# Designing a nanobody against a GNAT family acetyltransferase

The nanobody covers a patch of helices, strands and loops on a GNAT family acetyltransferase from Actinomycetaceae, where hydrophobic side chains lie among charged groups and accessible backbone. All structures and binding effects described here are computed, not measured.

Target: MAIKIVNEASKVVVDGMNRLLPQLSSSATSMSEEDVARFLEQPSTTLFVYTPDDDPDNILGMLTLVVFEIPTGIRAWVEDVVVAEETRGQGAGRQLVDASVEYAHKIGAKTVDLTSRPTREAANRLYRRTGFEQRETNVYRYNC

Starting nanobody: EVQLVESGGGLVQAGGSLRLSCVASGITLSNRIVAWYRQPPGNERDWVATILKAATTYADSVKGRFTVSRDNAKNTLYLQMNSLEPEDTATYYCWDAKLDIWGQGTLVTVSS

Backbone model:
């Protein structure tokens, strides 16, 4: 199994992302190759993908790490973690999270944050196993 | 071909200063996450500092003594090292995070 950072759009990447996107949101629309290229060109985002060693064109999971600056430093957030249903239970989620945390450490980020609904029991177990601690804080949303 | 080339290393007395350069070709350094690492003799590479646009962050061991900056016109990253100590002796490397590309390194020796 291999975790890779994707730096360029390709048919393989576009197709892989589009197969996984519906699992993140039932209202997700397909991304064009141009959309993916613009997404990947952002300095603030890093796309990690999970592929079999014997089929590196088969993207079975993905994770987006958002890295941004604020006055107090460089911060990192995990977003859009998804693993294909046929691959669940094989450690793909752990490998994606571990790779993203290692990358954040290498760039000197102080912390890596994420949010997860309390009802997502499997995801929450994964985050605890990979070293995340639940914070006591509020998350607020303003609908524009 | 993407290349990072470090320069400016040398021998300096403790308490002295030195400025390292990392010149990039094949990519534009502006808006990229780029870092300095160092490898002391017989040890692993240690993180020194990172720059993203204007934001910088430093390892505790170098805060207040080292400053990273970027000259976009020259496509060059700098590391200004002040108040150097013998434990700063290392080969210094420039690194592009997303491409995972390293320079060849430049040796800094700080004599007591």
């Amino acid at each position: 199994m291999a975790i890779k950072i994707v730096n360029e759009a390709s048919k393989v990447v576009v197709d892989g992302m589009n197969r996984l996107l519906p699992q993140l949101s039932s209202s997700a629309t397909s991304m064009s190759e141009e959309d993916v290229a613009r997404f990947l060109e952002q300095p603030s985002t890093t796309l990690f993908v999970y592929t079999p060693d014997d089929d590196p064109d088969n993207i079975l999971g993905m994770l987006t790490l958002v890295v941004f600056e604020i006055p107090t430093g460089i911060r990192a957030w995990v977003e859009d973690v998804v693993v294909a249903e046929e691959t669940r239970g094989q450690g793909a989620g752990r490998q994606l999270v571990d790779a993203s945390v290692e990358y954040a450490h290498k760039i000197g980020a102080k912390t890596v944050d994420l949010t997860s609904r309390p009802t997502r029991e499997a995801a929450n177990r994964l985050y605890r196993r990979t070293g995340f601690e639940q914070r006591e804080t509020n998350v607020y949303r303003y609908n524009c | 071909e993407v290349q990072l080339v470090e320069s400016g290393g040398g021998l300096v007395q403790a308490g002295g200063s030195l400025r390292l350069s990392c010149v990039a070709s094949g990519i534009t350094l502006s808006n990229r996450i780029v870092a300095w690492y160092r490898q002391p003799p017989g040890n692993e590479r240690d993180w020194v500092a990172t720059i993203l646009k204007a934001a910088t962050t430093y390892a505790d061991s170098v805060k207040g003594r080292f400053t990273v900056s970027r000259d976009n016109a020259k496509n060059t990253l700098y590391l200004q090292m002040n108040s150097l100590e013998p434990e700063d002796t290392a080969t210094y490397y420039c690194w592009d995070a997303k491409l995972d590309i390293w320079g060849q390194g430049t040796l800094v020796t700080v004599s007591s």

Numbering is sequential along each chain and follows no antibody scheme. Every mutation is in the nanobody, and each design is compared with its parent, the best design so far.

## L to N at position 52, A to P at position 55

In CDR2, L52 rests against target V67, F68 and I74, while A55 touches target E69 and hydrogen-bonds to it through its backbone. What do asparagine and proline do here?

Result: The design ranks far lower, with no reliable binding pose. Asparagine sacrifices hydrophobic surface and proline lacks a backbone NH, so either could be responsible.

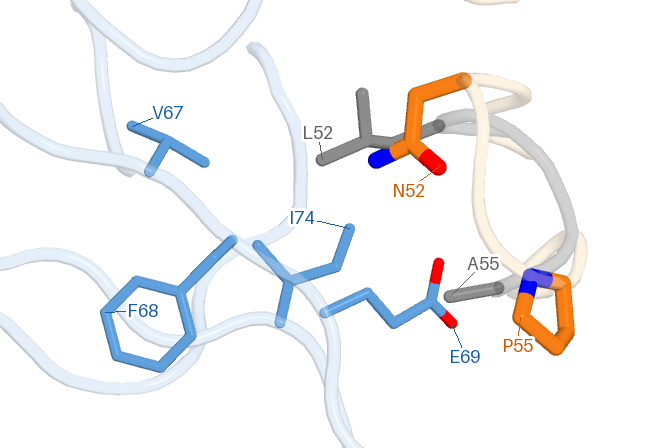
L to N at position 52 and A to P at position 55 (old gray, new orange), with target V67, F68, E69 and I74 (blue). These views use one predicted model apiece and draw its polar contacts as dashes; the description keeps to bonds found in a majority of the models.

## K to N at position 53, A to T at position 55

Both CDR2 residues lie against target E69, with A55 adding a backbone hydrogen bond. How do neutral polar replacements fare?

Result: The pair is expected to enhance affinity and is carried forward. Both new side chains hydrogen-bond to E69, T55 also touches target G73, and binder T50 reaches target I74. Donors plausibly suit the carboxylate, but neither mutation can be credited alone.

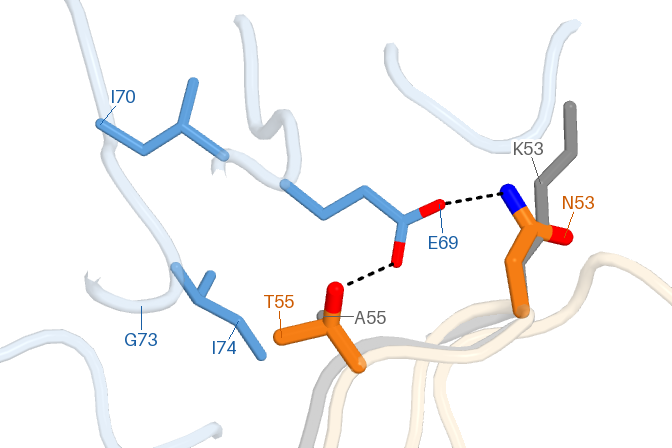
K to N at position 53 and A to T at position 55, with target E69, I70, G73 and I74.

## L to F at position 52, T to A at position 57

In the parent's CDR2, L52 contacts target V67, F68 and E69, and T57 contacts target I74. What if one grows and the other shrinks?

Result: Predicted binding is about unchanged, and the parent stays. F52 meets target S44, V67 and F68, while A57 only grazes target I74 and G108. The mutations may be neutral or may offset each other.

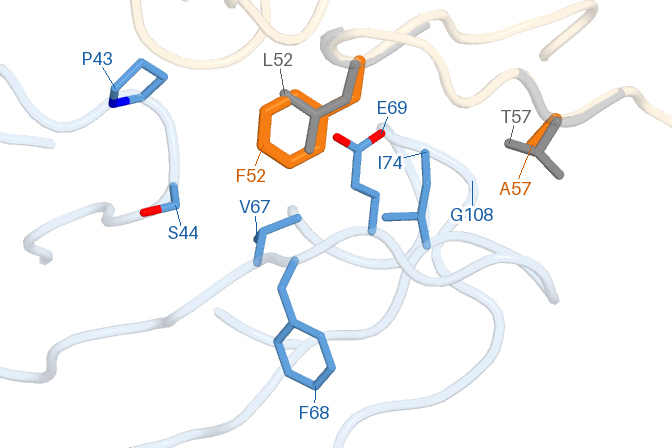
L to F at position 52 and T to A at position 57, with target S44, V67, F68, I74 and G108.

## D to V at position 100

D100 in CDR3 forms a salt bridge with target K106. How does valine compare?

Result: It is expected to reduce affinity sharply, and no dependable pose emerges. Losing the charge pair is the likely cause.

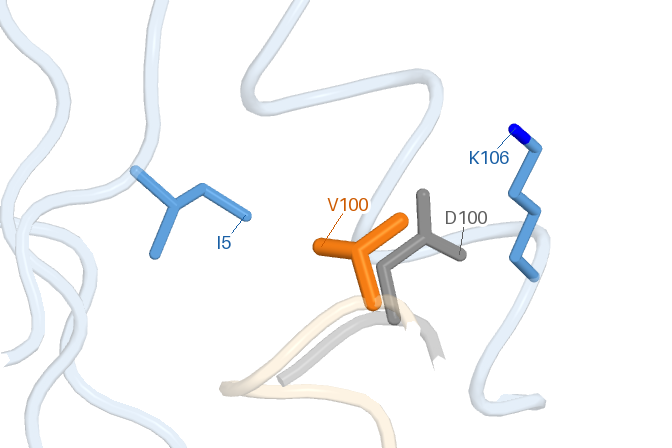
D to V at position 100, with target I5 and K106.

## T to I at position 28

T28 in CDR1 has no lasting contact with the target. Does isoleucine change anything?

Result: The design ranks level with the parent and is not kept. Binder N31 gains contact with target P43, but I28 stays off the interface, probably explaining the lack of effect.

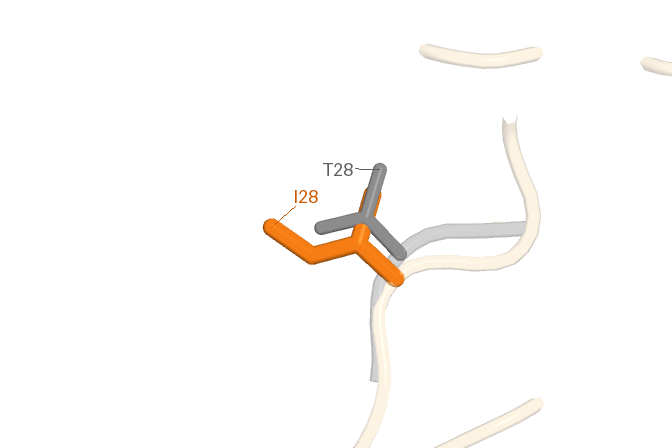
T to I at position 28, with no target residue close enough to draw.

## N to G at position 53

N53 in CDR2 touches and hydrogen-bonds to target E69. What follows from removing its side chain?

Result: The mutation is computed to be roughly neutral, so N53 stays. G53 hardly reaches E69, suggesting that this hydrogen bond is dispensable.

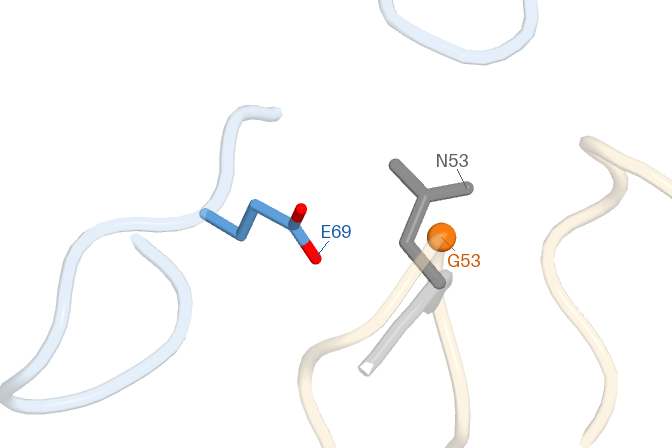
N to G at position 53, with target E69.

## V to I at position 34

V34 in CDR1 makes no persistent target contact. Does an extra carbon matter?

Result: The design is predicted to bind more tightly and becomes the parent. I34 also lacks steady target contact, so the contacts do not explain the gain.

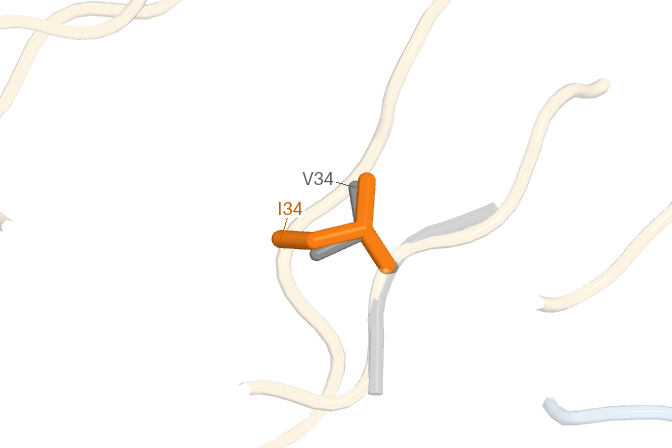
V to I at position 34, with no target residue close enough to draw.

## I to F at position 33, L to E at position 99

I33 in CDR1 leans on target I107, and L99 in CDR3 on target N7. What do an aromatic ring and an acid bring?

Result: Together they are expected to hurt badly, leaving no trustworthy pose. Crowding at 33 or a poorly accommodated charge at 99 could be the cause.

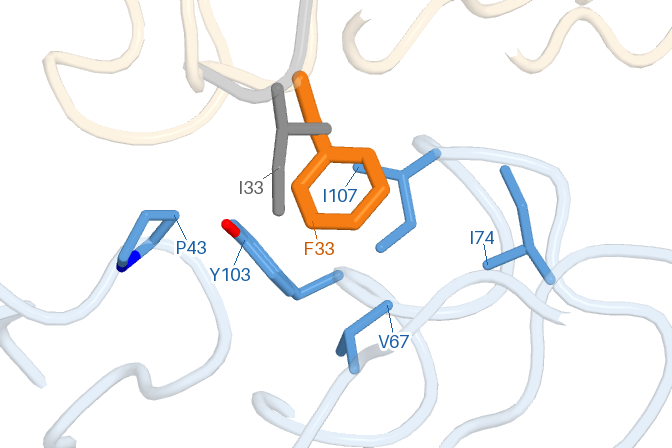
I to F at position 33, with target V67, Y103 and I107.

## T to K at position 55, A to I at position 97

T55 in CDR2 hydrogen-bonds to target E69 through backbone and side chain, while A97 in CDR3 sits against target Y103. How do larger residues fare?

Result: The pair is computed to be strongly unfavorable, and the nanobody cannot be reliably placed. Isoleucine may crowd Y103, though lysine could also contribute.

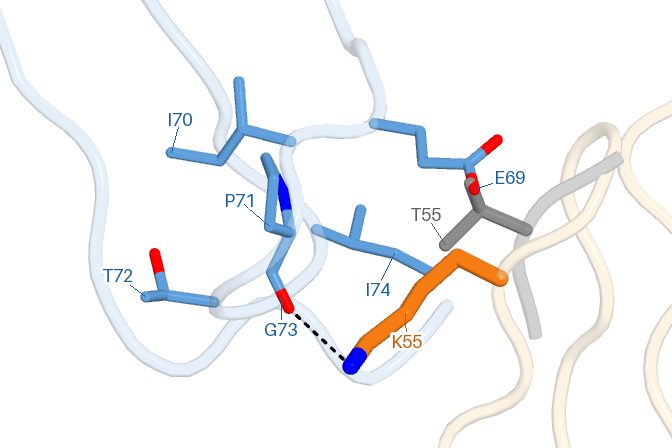
T to K at position 55, with target E69 through I74.

## A to V at position 97

A97 offers target Y103 only a methyl group. What does valine do as the sole mutation?

Result: The design is predicted to bind far more weakly, with no convincing pose. A branched side chain apparently does not fit here.

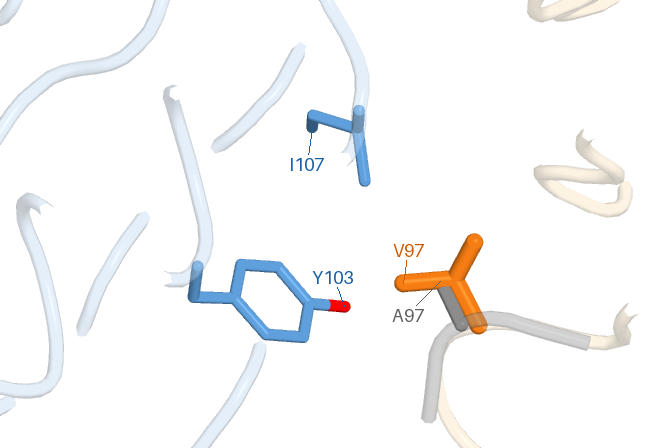
A to V at position 97, with target Y103 and I107.

## I to V at position 33, A to S at position 54

I33 contacts target I107, and A54 in CDR2 just brushes target E69. What comes of these conservative mutations?

Result: The design ranks lower. V33 still meets I107, and S54 remains marginal. Binder L52 gains contact with target I74 as binder T50 loses it, and binder N53 gains a hydrogen bond to E69. Reduced bulk at 33 may matter, but its effect is not isolated.

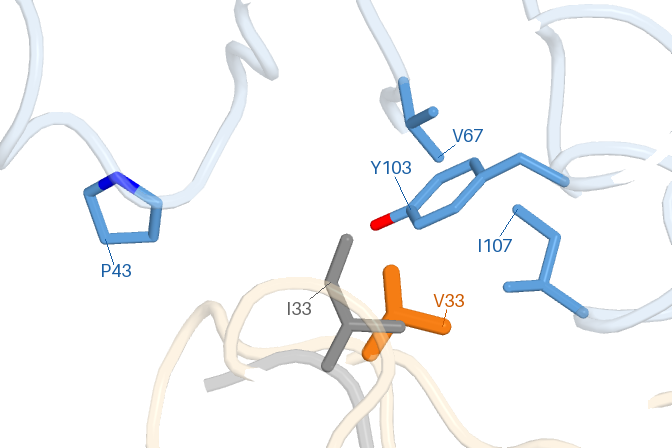
I to V at position 33, with target P43, V67, Y103 and I107.

## I to T at position 33

I33 makes a hydrophobic contact with target I107. How does the smaller, polar threonine compare?

Result: It is expected to reduce affinity. T33 still touches I107, but binder L52 loses contact with target E69, and binder K98 loses its hydrogen bond to the backbone of target L40. Isoleucine probably fills this hydrophobic spot better.

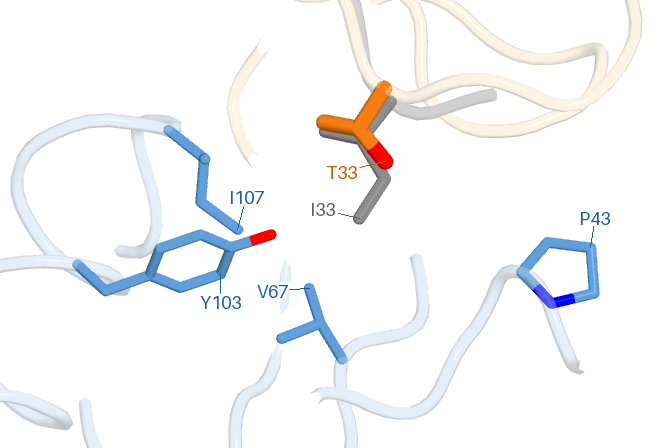
I to T at position 33, with target P43, V67, Y103 and I107.

## T to G at position 56

T56 in CDR2 does not consistently touch the target. What does glycine do in its place?

Result: The mutation is expected to help and joins the parent. G56 only skims target E69, binder T55 loses its backbone hydrogen bond to E69, and binder K98 gains contact with target T46. Glycine may let the loop settle differently, though the contacts give no clear explanation.

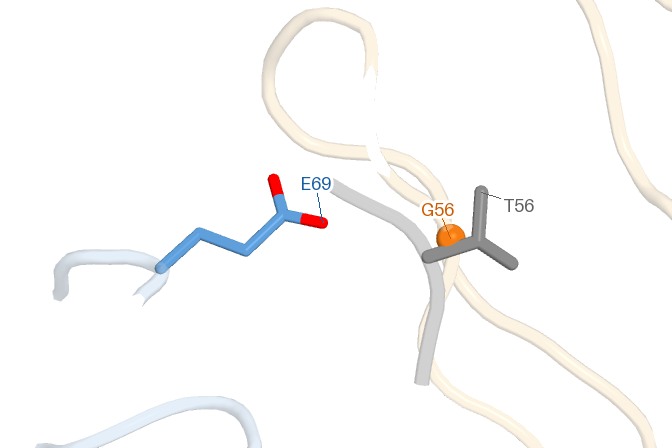
T to G at position 56, with target E69.

## T to A at position 55

T55 now has only faint contact with target E69. What if it reverts to alanine?

Result: Predicted affinity is essentially the same, and T55 stays. A55 likewise just grazes E69, so the hydroxyl seems to add little in this parent.

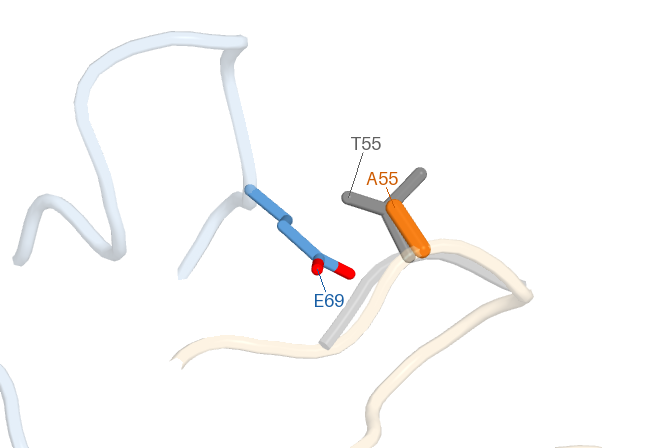
T to A at position 55, with target E69.

## A to W at position 97

A97 lies against target Y103. What happens when tryptophan meets that aromatic neighbor?

Result: The design ranks far lower. Yet W97 touches target L65, V67, Y103 and I107 and hydrogen-bonds with Y103, while binder I33 and W47 also gain contacts. Binder K98 loses its contact with target T46, and binder L99 with target N7, suggesting that the bulk displaces CDR3.

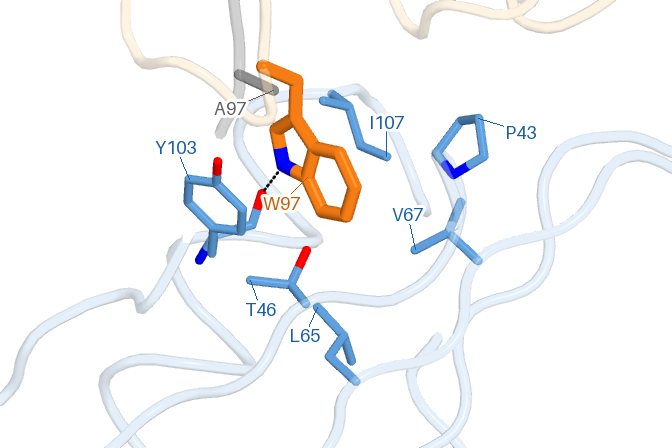
A to W at position 97, with target T46, L65, V67, Y103 and I107.

## The best design and what the target favors

The best design ranks far higher than the start and has a confidently predicted interface. It carries V to I at position 34, K to N at position 53, A to T at position 55 and T to G at position 56.

Final nanobody: EVQLVESGGGLVQAGGSLRLSCVASGITLSNRIIAWYRQPPGNERDWVATILNATGTYADSVKGRFTVSRDNAKNTLYLQMNSLEPEDTATYYCWDAKLDIWGQGTLVTVSS

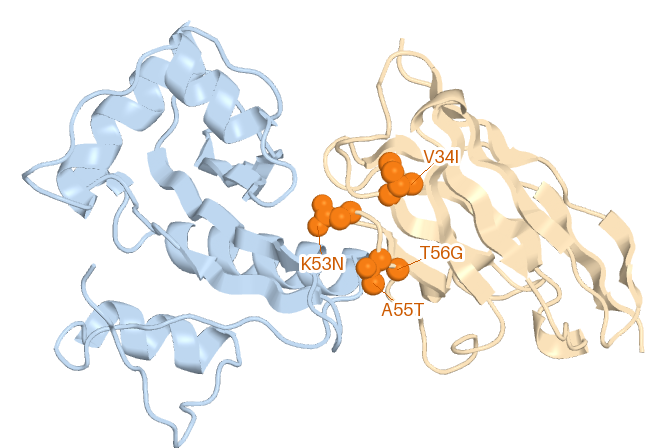
The final complex, with the target pale blue, the nanobody pale orange and mutated side chains as orange spheres.

The predictions favor hydrophobic side chains on the target's nonpolar patch: binder I33 against target I107, L52 against target P43, V67 and F68, and a small A97 against target Y103. They also favor an acid at binder position 100, probably to pair with target K106.

Residues never mutated also carry the modelled interface. Binder K98 hydrogen-bonds to target N7 and the backbone of Q42 and T45. Binder Y37 and T50 bond to the backbone of target K106 and I107, while binder W95 and W47 cover target K106 through G108.

CDR2 side chains near target E69 seem more forgiving, and binder I34 and G56 are favored despite little or no direct contact. The predictions argue against enlarging position 97, making 33 smaller and polar, or replacing the acid at 100 with a hydrophobic residue. They also disfavor combining asparagine at 52 with proline at 55, or phenylalanine at 33 with glutamate at 99.